# Substitutions in an antibody Fv against glycine cleavage system H protein

The binder covers a patch of strands and loops on glycine cleavage system H protein from *Nitrosomonas europaea*. This surface mixes valines, alanines and a phenylalanine with acidic side chains and a lysine.

Target sequence: MSVPAELKYTESHEWVRLEADGSVTVGITQHAQELLGDMVFVQLPDVGRALAQREDCAVVESVKAASDIYAPLGGEVIAVNSEVETSPEKINEDCYAAWLFKLKPANAGEVDGLLDAGGYQKLLDSEAH

Starting Fv: VH: QVQLQESGPGLVKPSETLSLTCTVSGFSINDGLWHWVRQAPGKGLEWLGVIASDGQKYYNTPFTSRLTISVDTSKNQFSLKLSSVTAADTAVYYCARDRRMAFDHWGQGTLVTVSS VL: EIVLTQSPDFQSVTPKEKVTITCRASQSVSKYLHWYQQKPDQSPKLLIKHASELVSGIPSRFSGSGSGTDFTLTINSLEAEDAATYYCQQTKSAPFTFGQGTKLEIK

Predicted starting complex, target first:
């Protein structure tokens, strides 16, 4: 999977989709899921939890690695994808369909600090060297 | 009450294959990830590898060519085979359960001596 | 490979004293750092998981702290039964590694 052009990205390998109602949907990128390998465990935040930007809020684990997932924006958790908790391998199958949680942003202007697809691709190129 | 128990021959000749089985009781093999760890006499702990109940596995790099870890869910067991052993492989071998990346249960350990 | 360095290697202590053992990781392991106690001729026993979570059944005199690269195991008011070797372990990324161990003896 390439880096979808319509999404925003973090330096910690989260993707963000801005929804028409102003909410955001969050998941991990193709690069992140490839580094981790096949998932065995996902823990998602509780609905209603208030997050600060860059606060650790979810966990993904494989047989060989663990990763914290960081909130790309400050806001309230309004939904979680329980199918991913039940079947973590869905992240490996299609990480852009296997969203993790949704936020209602406290400050929509924080989206301006996120990477676009071109910026994220440059980050990936620099890490691969 | 022992919930993980290592079993297998305690003496193995050089160049042969070390073979151990960990029997899990009181827990389902589907309830965790399953590890082998060894400890040479008077030395520290060395992680060997991990297996999930679905067969996903990962080996410590020095062992990738000699190590096989397998799981038998019908017997609630997982096993270790280490080929081409030398005296350097003499150690106490432990099996362990991983929950949330921490090894919360360990077998009592079994000493395997590699000697002609 | 992530190297864990414990300090001290050995400590002889008087009962009731406070003991501090440190573990330094060569790169960040976030909170995926665990502490084990191993008494002679026994298997390791998990004391603290995820840097600071006390495992059920472990005496409250044991505590852990830290995140990232620097971690501490503390034993408040040491007891004679605490004579053992203590290991830290990281499980952030395979290969999972242990520190070299810290041996505690009672005077």
């Amino acid at each position: 999977m390439s880096v979808p052009a319509e999404l925003k990205y973090t330096e910690s390998h989260e993707w963000v989709r801005l929804e028409a109602d102003g909410s955001v949907t969050v998941g991990i990128t193709q690069h992140a899921q490839e580094l981790l390998g096949d998932m065995v465990f996902v823990q998602l935040p509780d609905v209603g939890r208030a997050l600060a930007q860059r606060e650790d809020c979810a966990v993904v684990e494989s047989v060989k690695a663990a990763s914290d997932i960081y909130a790309p924006l400050g806001g309230e958790v309004i939904a979680v994808n329980s199918e991913v908790e039940t079947s973590p391998e869905k992240i490996n199958e299609d990480c852009y369909a296997a969203w993790l949680f949704k936020l209602k942003p406290a400050n929509a202007g924080e989206v301006d600090g996120l990477l676009d697809a071109g910026g994220y691709q440059k980050l990936l190129d620099s890490e691969a060297h | 009450q022992v919930q993980l128990q290592e079993s297998g021959p305690g003496l193995v000749k050089p160049s042969e294959t070390l073979s151990l089985t960990c029997t899990v009781s009181g827990f389902s093999i589907n309830d965790g990830l399953w590890h082998w760890v060894r400890q040479a006499p008077g030395k520290g702990l060395e992680w060997l590898g991990v297996i999930a109940s679905d067969g996903q596995k990962y080996y410590n790099t020095p062992f990738t060519s000699r190590l096989t870890i397998s799981v038998d869910t019908s017997k609630n067991q997982f096993s270790l085979k280490l080929s081409s052993v030398t005296a350097a492989d003499t150690a106490v071998y432990y099996c362990a359960r991983d929950r949330r990346m921490a090894f919360d249960h360990w077998g009592q350990g079994t000493l395997v001596t590699v000697s002609s | 490979e992530i190297v864990l360095t414990q300090s001290p290697d050995f400590q002889s202590v008087t009962p009731k004293e406070k003991v501090t053992i440190t573990c330094r990781a060569s790169q960040s392991v976030s909170k995926y750092l665990h502490w084990y106690q191993q008494k002679p001729d026994q298997s390791p026993k998990l004391l603290i998981k995820h840097a600071s979570e006390l495992v059920s059944g472990i005496p409250s005199r044991f505590s852990g702290s830290g995140s990232g690269t620097d971690f501490t195991l503390t034993i408040n008011s040491l007891e004679a039964e605490d004579a053992a070797t203590y290991y830290c372990q990281q499980t952030k990324s395979a290969p999972f590694t242990f520190g070299q161990g810290t041996k505690l003896e009672i005077k």

All structures and binding effects here are computed and would need confirming by experiment. Binder residues carry H: or L: for the heavy or light chain, and target residues have no prefix. Numbering is sequential along each chain.

## L:p.Phe96Val

I'd call L:p.Phe96Val a predicted loser for binding the target. In the starting design, our first template, this CDR-L3 ring rests against Lys64. Valine loses that contact, and the salt bridge from H:Arg100 to Glu61 also disappears. The smaller side chain probably leaves the lysine's aliphatic stem unsupported, so phenylalanine stays.

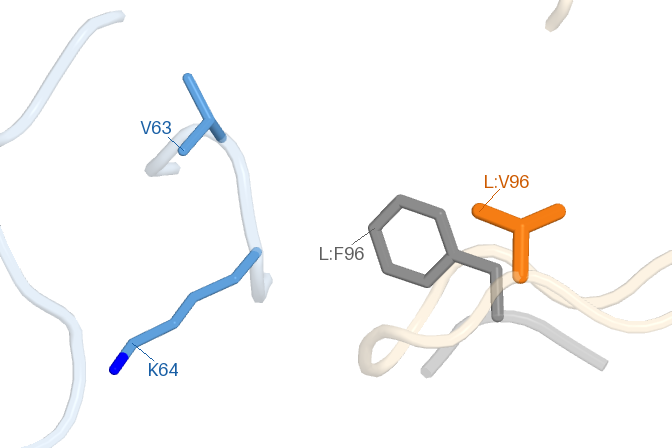
L:p.Phe96Val near Val63 and Lys64, with the old side chain gray, the new one orange and target residues blue. Here and below, any dashes link polar atoms that lie close in one sampled model; the description keeps to bonds found in a majority of the models.

## L:p.Tyr32Arg

L:p.Tyr32Arg on the target: a probable wash, as modelled. Arginine keeps this CDR-L1 position's contact with Ala66 and adds a salt bridge to Asp68. The new pair may only just repay the cost of taking water away from its charges. The template is unchanged.

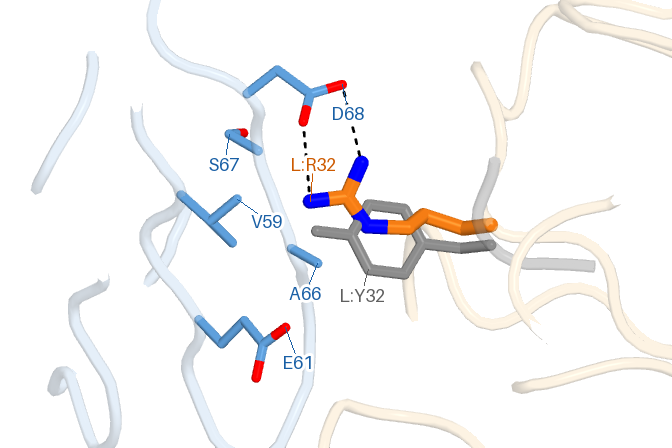
L:p.Tyr32Arg with Val59, Glu61, Ala66, Ser67 and Asp68.

## L:p.Tyr32Phe/L:p.Ala94Thr

The interaction made by the L:p.Tyr32Phe/L:p.Ala94Thr mutant is predicted to gain strength over the template. Lacking the hydroxyl, L:Phe32 reaches Val59 and Ser67 as well as Ala66. L:Thr94 still touches Lys64 and keeps the backbone hydrogen bond to it, while H:Tyr58 picks up Val63. Closer nonpolar packing may explain the gain, though neither substitution can claim it alone. This mutant becomes the template.

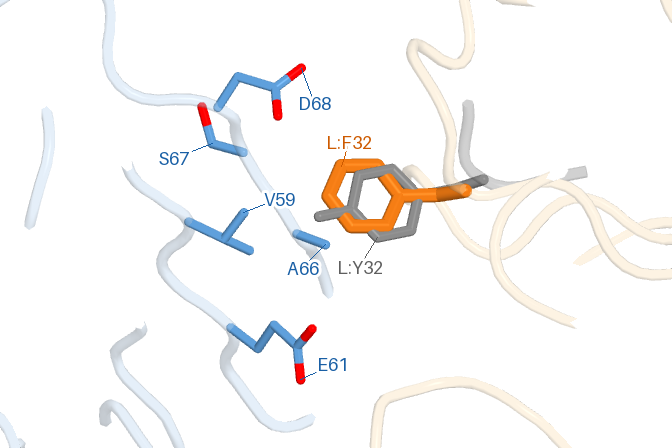
L:p.Tyr32Phe with Val59, Glu61, Ala66, Ser67 and Asp68.

## H:p.Asp54Asn

I'd call H:p.Asp54Asn neutral for predicted binding. The aspartate in CDR-H2 lies near the similarly charged Asp38, whereas asparagine makes no lasting contact, and H:Gln56 slips off Val63. Any repulsion relieved seems small or offset, and the substitution is not kept.

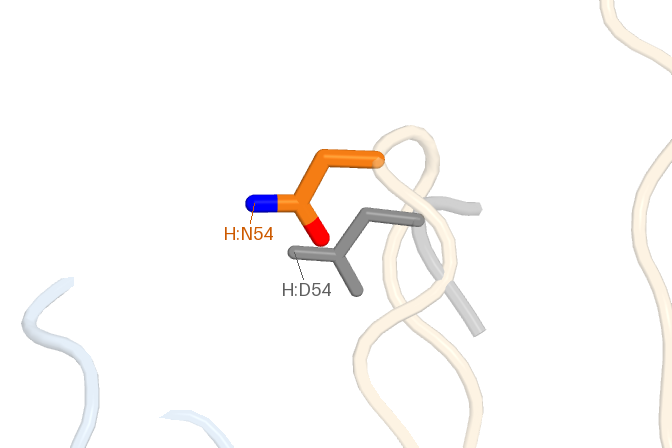
H:p.Asp54Asn, with no target residue near enough to draw.

## H:p.Ala52Trp/H:p.Gln56Glu

H:p.Ala52Trp/H:p.Gln56Glu on the target: the prediction is a probable wash. H:Ala52 only grazes Val63, while tryptophan lies against both Val40 and Val63. H:Glu56 stays against Asp38 and Val63 but trades a hydrogen bond to Asp38 for a like-charge encounter. The added hydrophobic contact brings no net benefit in this pairing, so the template stands.

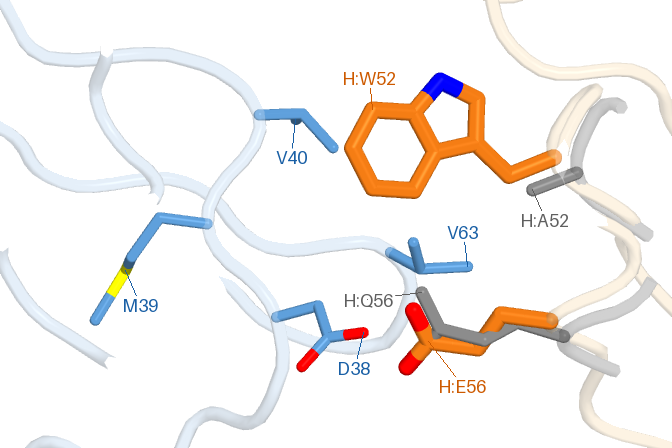
H:p.Ala52Trp/H:p.Gln56Glu with Asp38, Met39, Val40 and Val63.

## H:p.Arg100Leu

The modelled interaction of the H:p.Arg100Leu mutant loses a great deal of strength against the template. This CDR-H3 arginine lies along Phe41 and forms a salt bridge with Glu61. The mutant cannot be placed reliably on the target, so its contacts are unknown. Leaving Glu61 without a positive partner is a plausible cause, and arginine stays.

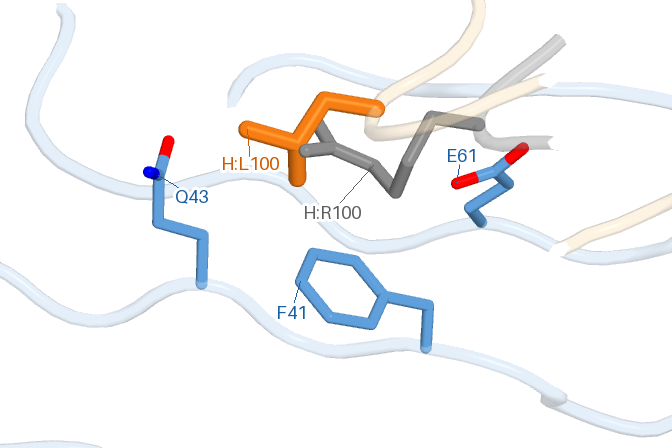
H:p.Arg100Leu with Phe41, Gln43 and Glu61.

## L:p.Phe32Tyr

I'd call the reversion L:p.Phe32Tyr neutral for computed binding. Tyrosine keeps Ala66 and gives up Val59 and Ser67, but touches Glu61 and hydrogen-bonds to it. With L:Thr94 present, either ring serves, which argues against crediting the earlier gain to phenylalanine alone. The template keeps L:Phe32.

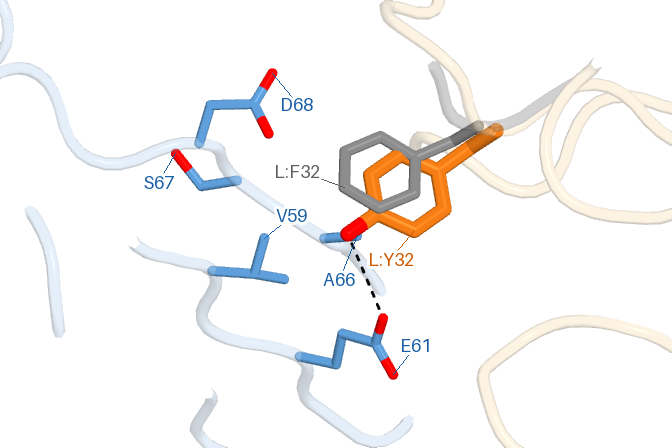
L:p.Phe32Tyr with Val59, Glu61, Ala66, Ser67 and Asp68.

## L:p.Ser93Glu/L:p.Thr94Ala

L:p.Ser93Glu/L:p.Thr94Ala on the target: probably a wash, by computation. Serine and glutamate alike merely brush Lys64 and Ala65. L:Ala94 preserves the hydrogen bond to Lys64, which uses only backbone atoms. H:Gln56 and H:Tyr58 lose some packing without evident cost, and neither substitution is carried forward.

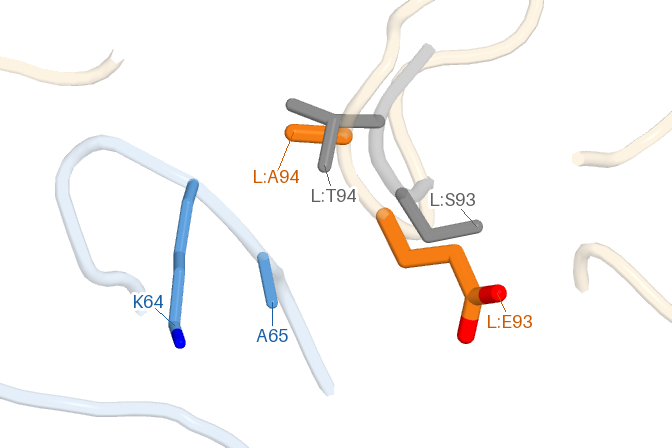
L:p.Ser93Glu/L:p.Thr94Ala with Lys64 and Ala65.

## H:p.Gln56Lys/H:p.Tyr58Trp

The interaction made by the H:p.Gln56Lys/H:p.Tyr58Trp mutant is expected to keep the template's strength. Lysine touches Asp38 but forms no salt bridge, and it loses glutamine's hydrogen bond. Tryptophan holds on to Lys64, and both positions let go of Val63. Placing opposite charges close together does not guarantee that they pair. The template stays.

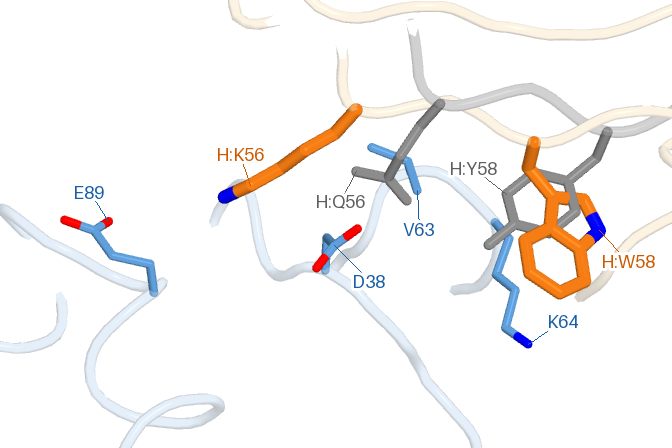
H:p.Gln56Lys/H:p.Tyr58Trp with Asp38, Val63, Lys64 and Glu89.

## H:p.Ile29Val/H:p.Arg100Trp

I'd call H:p.Ile29Val/H:p.Arg100Trp a predicted loser for binding, by a wide margin. Tryptophan spreads over Phe41, Val42, Gln43 and Glu61 but cannot replace arginine's salt bridge. Together with the leucine mutant, this suggests that hydrophobic bulk is no substitute for charge here. Neither H:Ile29 nor H:Val29 holds a target contact, although an indirect effect through CDR-H1 remains possible. Both substitutions are dropped.

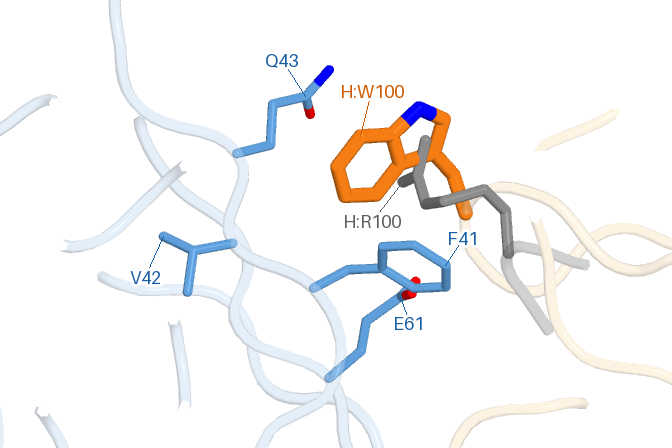
H:p.Arg100Trp with Phe41, Val42, Gln43 and Glu61.

## H:p.Gly32Arg/L:p.Thr94Ser

H:p.Gly32Arg/L:p.Thr94Ser on the target: probable impairment, predicted to be severe. In the template, H:Gly32 has no stable target contact and L:Thr94 pairs with the Lys64 backbone. The mutant yields no trustworthy complex, so contacts cannot explain the loss. Arginine might crowd or distort CDR-H1, but the substitutions are not tested separately, and both are discarded.

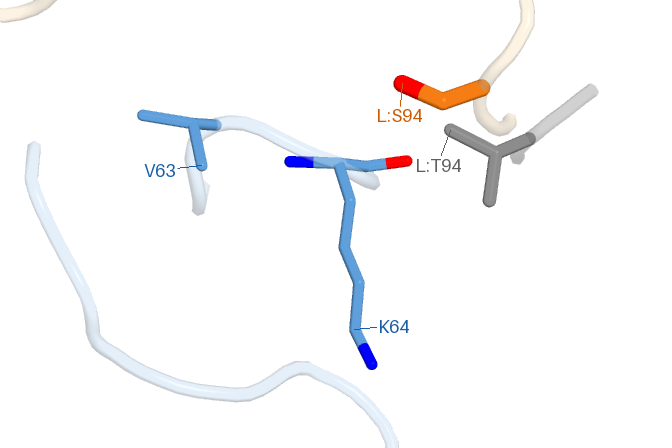
L:p.Thr94Ser with Val63 and Lys64.

## H:p.Gln56Glu

The computed interaction of the H:p.Gln56Glu mutant gains slightly in strength over the template. Glutamate still lies against Asp38 and Val63, but gives up the hydrogen bond to Asp38 and sets a negative charge beside it. These contacts do not explain the improvement. The mutant becomes the template.

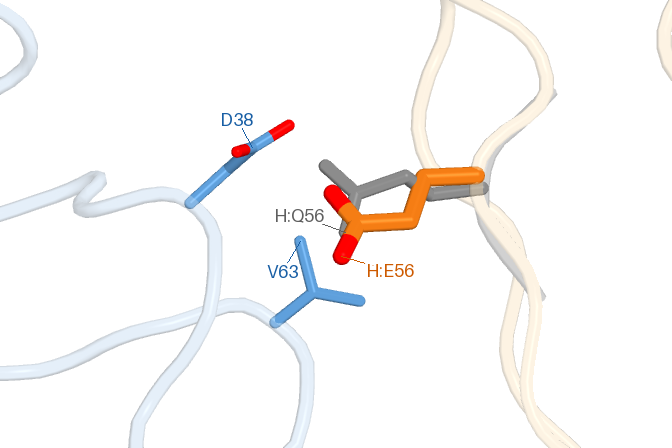
H:p.Gln56Glu with Asp38 and Val63.

## H:p.Tyr58Phe

I'd call H:p.Tyr58Phe neutral for modelled binding. Both rings sit against Val63 and Lys64, so the hydroxyl appears to add little. The template keeps tyrosine.

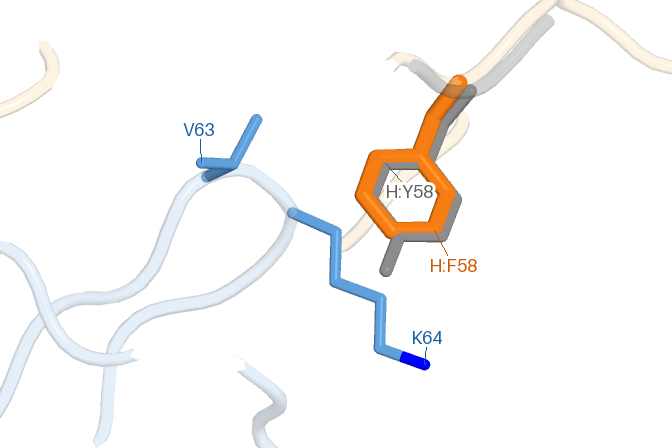
H:p.Tyr58Phe with Val63 and Lys64.

## H:p.Asp98Arg/L:p.Ser93Glu

H:p.Asp98Arg/L:p.Ser93Glu on the target: probable improvement in predicted binding. H:Asp98 makes no persistent contact, whereas arginine forms a salt bridge with Glu61 and hydrogen-bonds to the backbone of Ser62 and Val63. H:Arg100 gives up its own bridge to Glu61. H:Met101 leaves Ala65, gains Phe41 and Val59, and hydrogen-bonds to Glu61 through its own backbone.

L:Glu93, like serine, only skims Lys64 and Ala65. The charge reversal near Glu61 is therefore the likelier cause, though it is not isolated. Both substitutions enter the template.

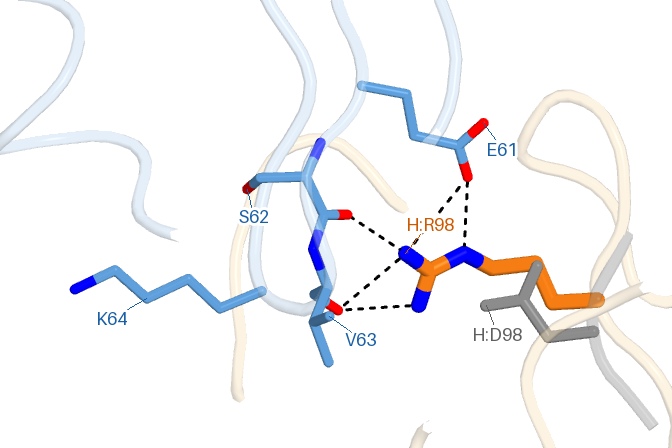
H:p.Asp98Arg with Glu61, Ser62, Val63 and Lys64.

## H:p.Arg98Met

The interaction made by the H:p.Arg98Met mutant is predicted to match the template in strength. Methionine loses arginine's polar contacts and scarcely reaches Val63, but H:Arg100 resumes its salt bridge with Glu61. Apparently either arginine can supply that partner, and the preceding gain may owe more to removing aspartate than to adding arginine. H:Arg98 stays.

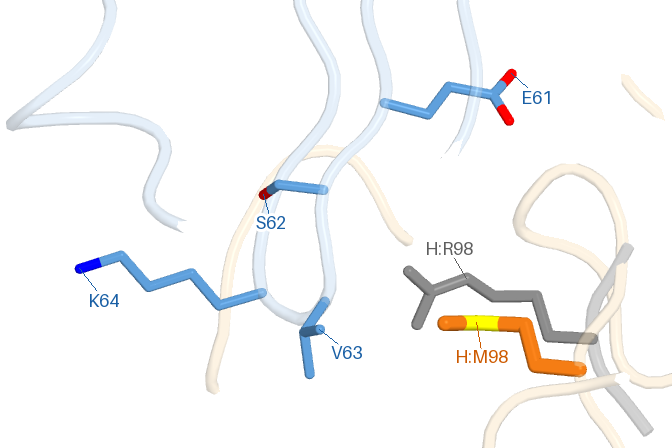
H:p.Arg98Met with Glu61, Ser62, Val63 and Lys64.

## H:p.Met101Lys/L:p.Phe32Leu

I'd call H:p.Met101Lys/L:p.Phe32Leu neutral for expected binding. Lysine, with its long aliphatic stem, keeps methionine's contacts with Phe41 and Val59. It loses packing against Glu61 and Ala66 but adds a hydrogen bond to Gln43. Leucine retains Ala66 and Ser67 while losing Val59 and Asp68, and new contacts from L:Ser30 and L:Lys31 to Asp68 may compensate. The template is unchanged.

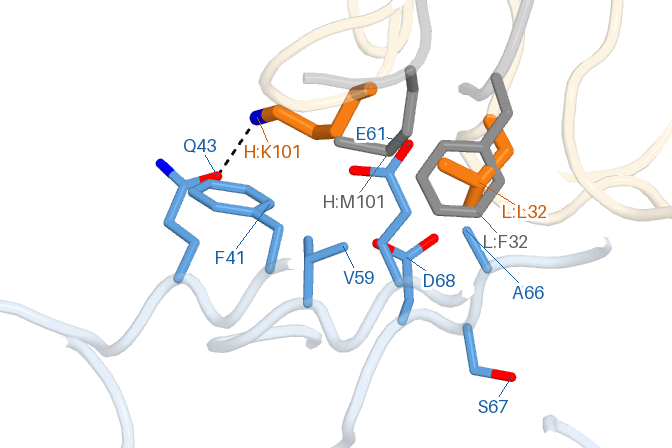
H:p.Met101Lys/L:p.Phe32Leu with Phe41, Gln43, Val59, Glu61, Ala66, Ser67 and Asp68.

## The final design

The best design carries H:p.Gln56Glu/H:p.Asp98Arg/L:p.Tyr32Phe/L:p.Ser93Glu/L:p.Ala94Thr. It is predicted to bind far better than the start, and its interface is modelled with confidence.

Final Fv: VH: QVQLQESGPGLVKPSETLSLTCTVSGFSINDGLWHWVRQAPGKGLEWLGVIASDGEKYYNTPFTSRLTISVDTSKNQFSLKLSSVTAADTAVYYCARRRRMAFDHWGQGTLVTVSS VL: EIVLTQSPDFQSVTPKEKVTITCRASQSVSKFLHWYQQKPDQSPKLLIKHASELVSGIPSRFSGSGSGTDFTLTINSLEAEDAATYYCQQTKETPFTFGQGTKLEIK

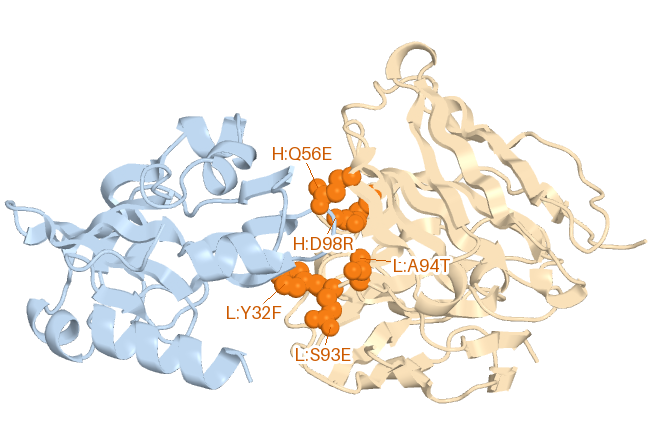
The final complex, with the target pale blue, the binder pale orange and side chains that differ from the start as orange spheres.

## What this target wants from a binder

The predictions favor a CDR-H3 arginine paired with Glu61, supplied by H:Arg98 or H:Arg100, and a long side chain such as H:Met101 across Phe41 and Val59. Around Val63 and Lys64 they favor the rings of L:Phe96 and H:Tyr58, the latter replaceable by other aromatics. H:Leu33 and H:Val50 also cover Val63, though neither is varied.

The backbones of L:Lys92 and L:Thr94 hold Ala66 and Lys64, and L:Lys31 pairs with Asp56 and Asp68. The L:Phe32 site tolerates varied chemistry, and matching the charge of Asp38 from CDR-H2 shows no predicted advantage.

The predictions argue against shrinking L:Phe96 and against a hydrophobic replacement for H:Arg100 while it is the only positive partner of Glu61. They also disfavor H:p.Gly32Arg/L:p.Thr94Ser as a pair and, more tentatively, keeping the acidic H:Asp98 near Glu61.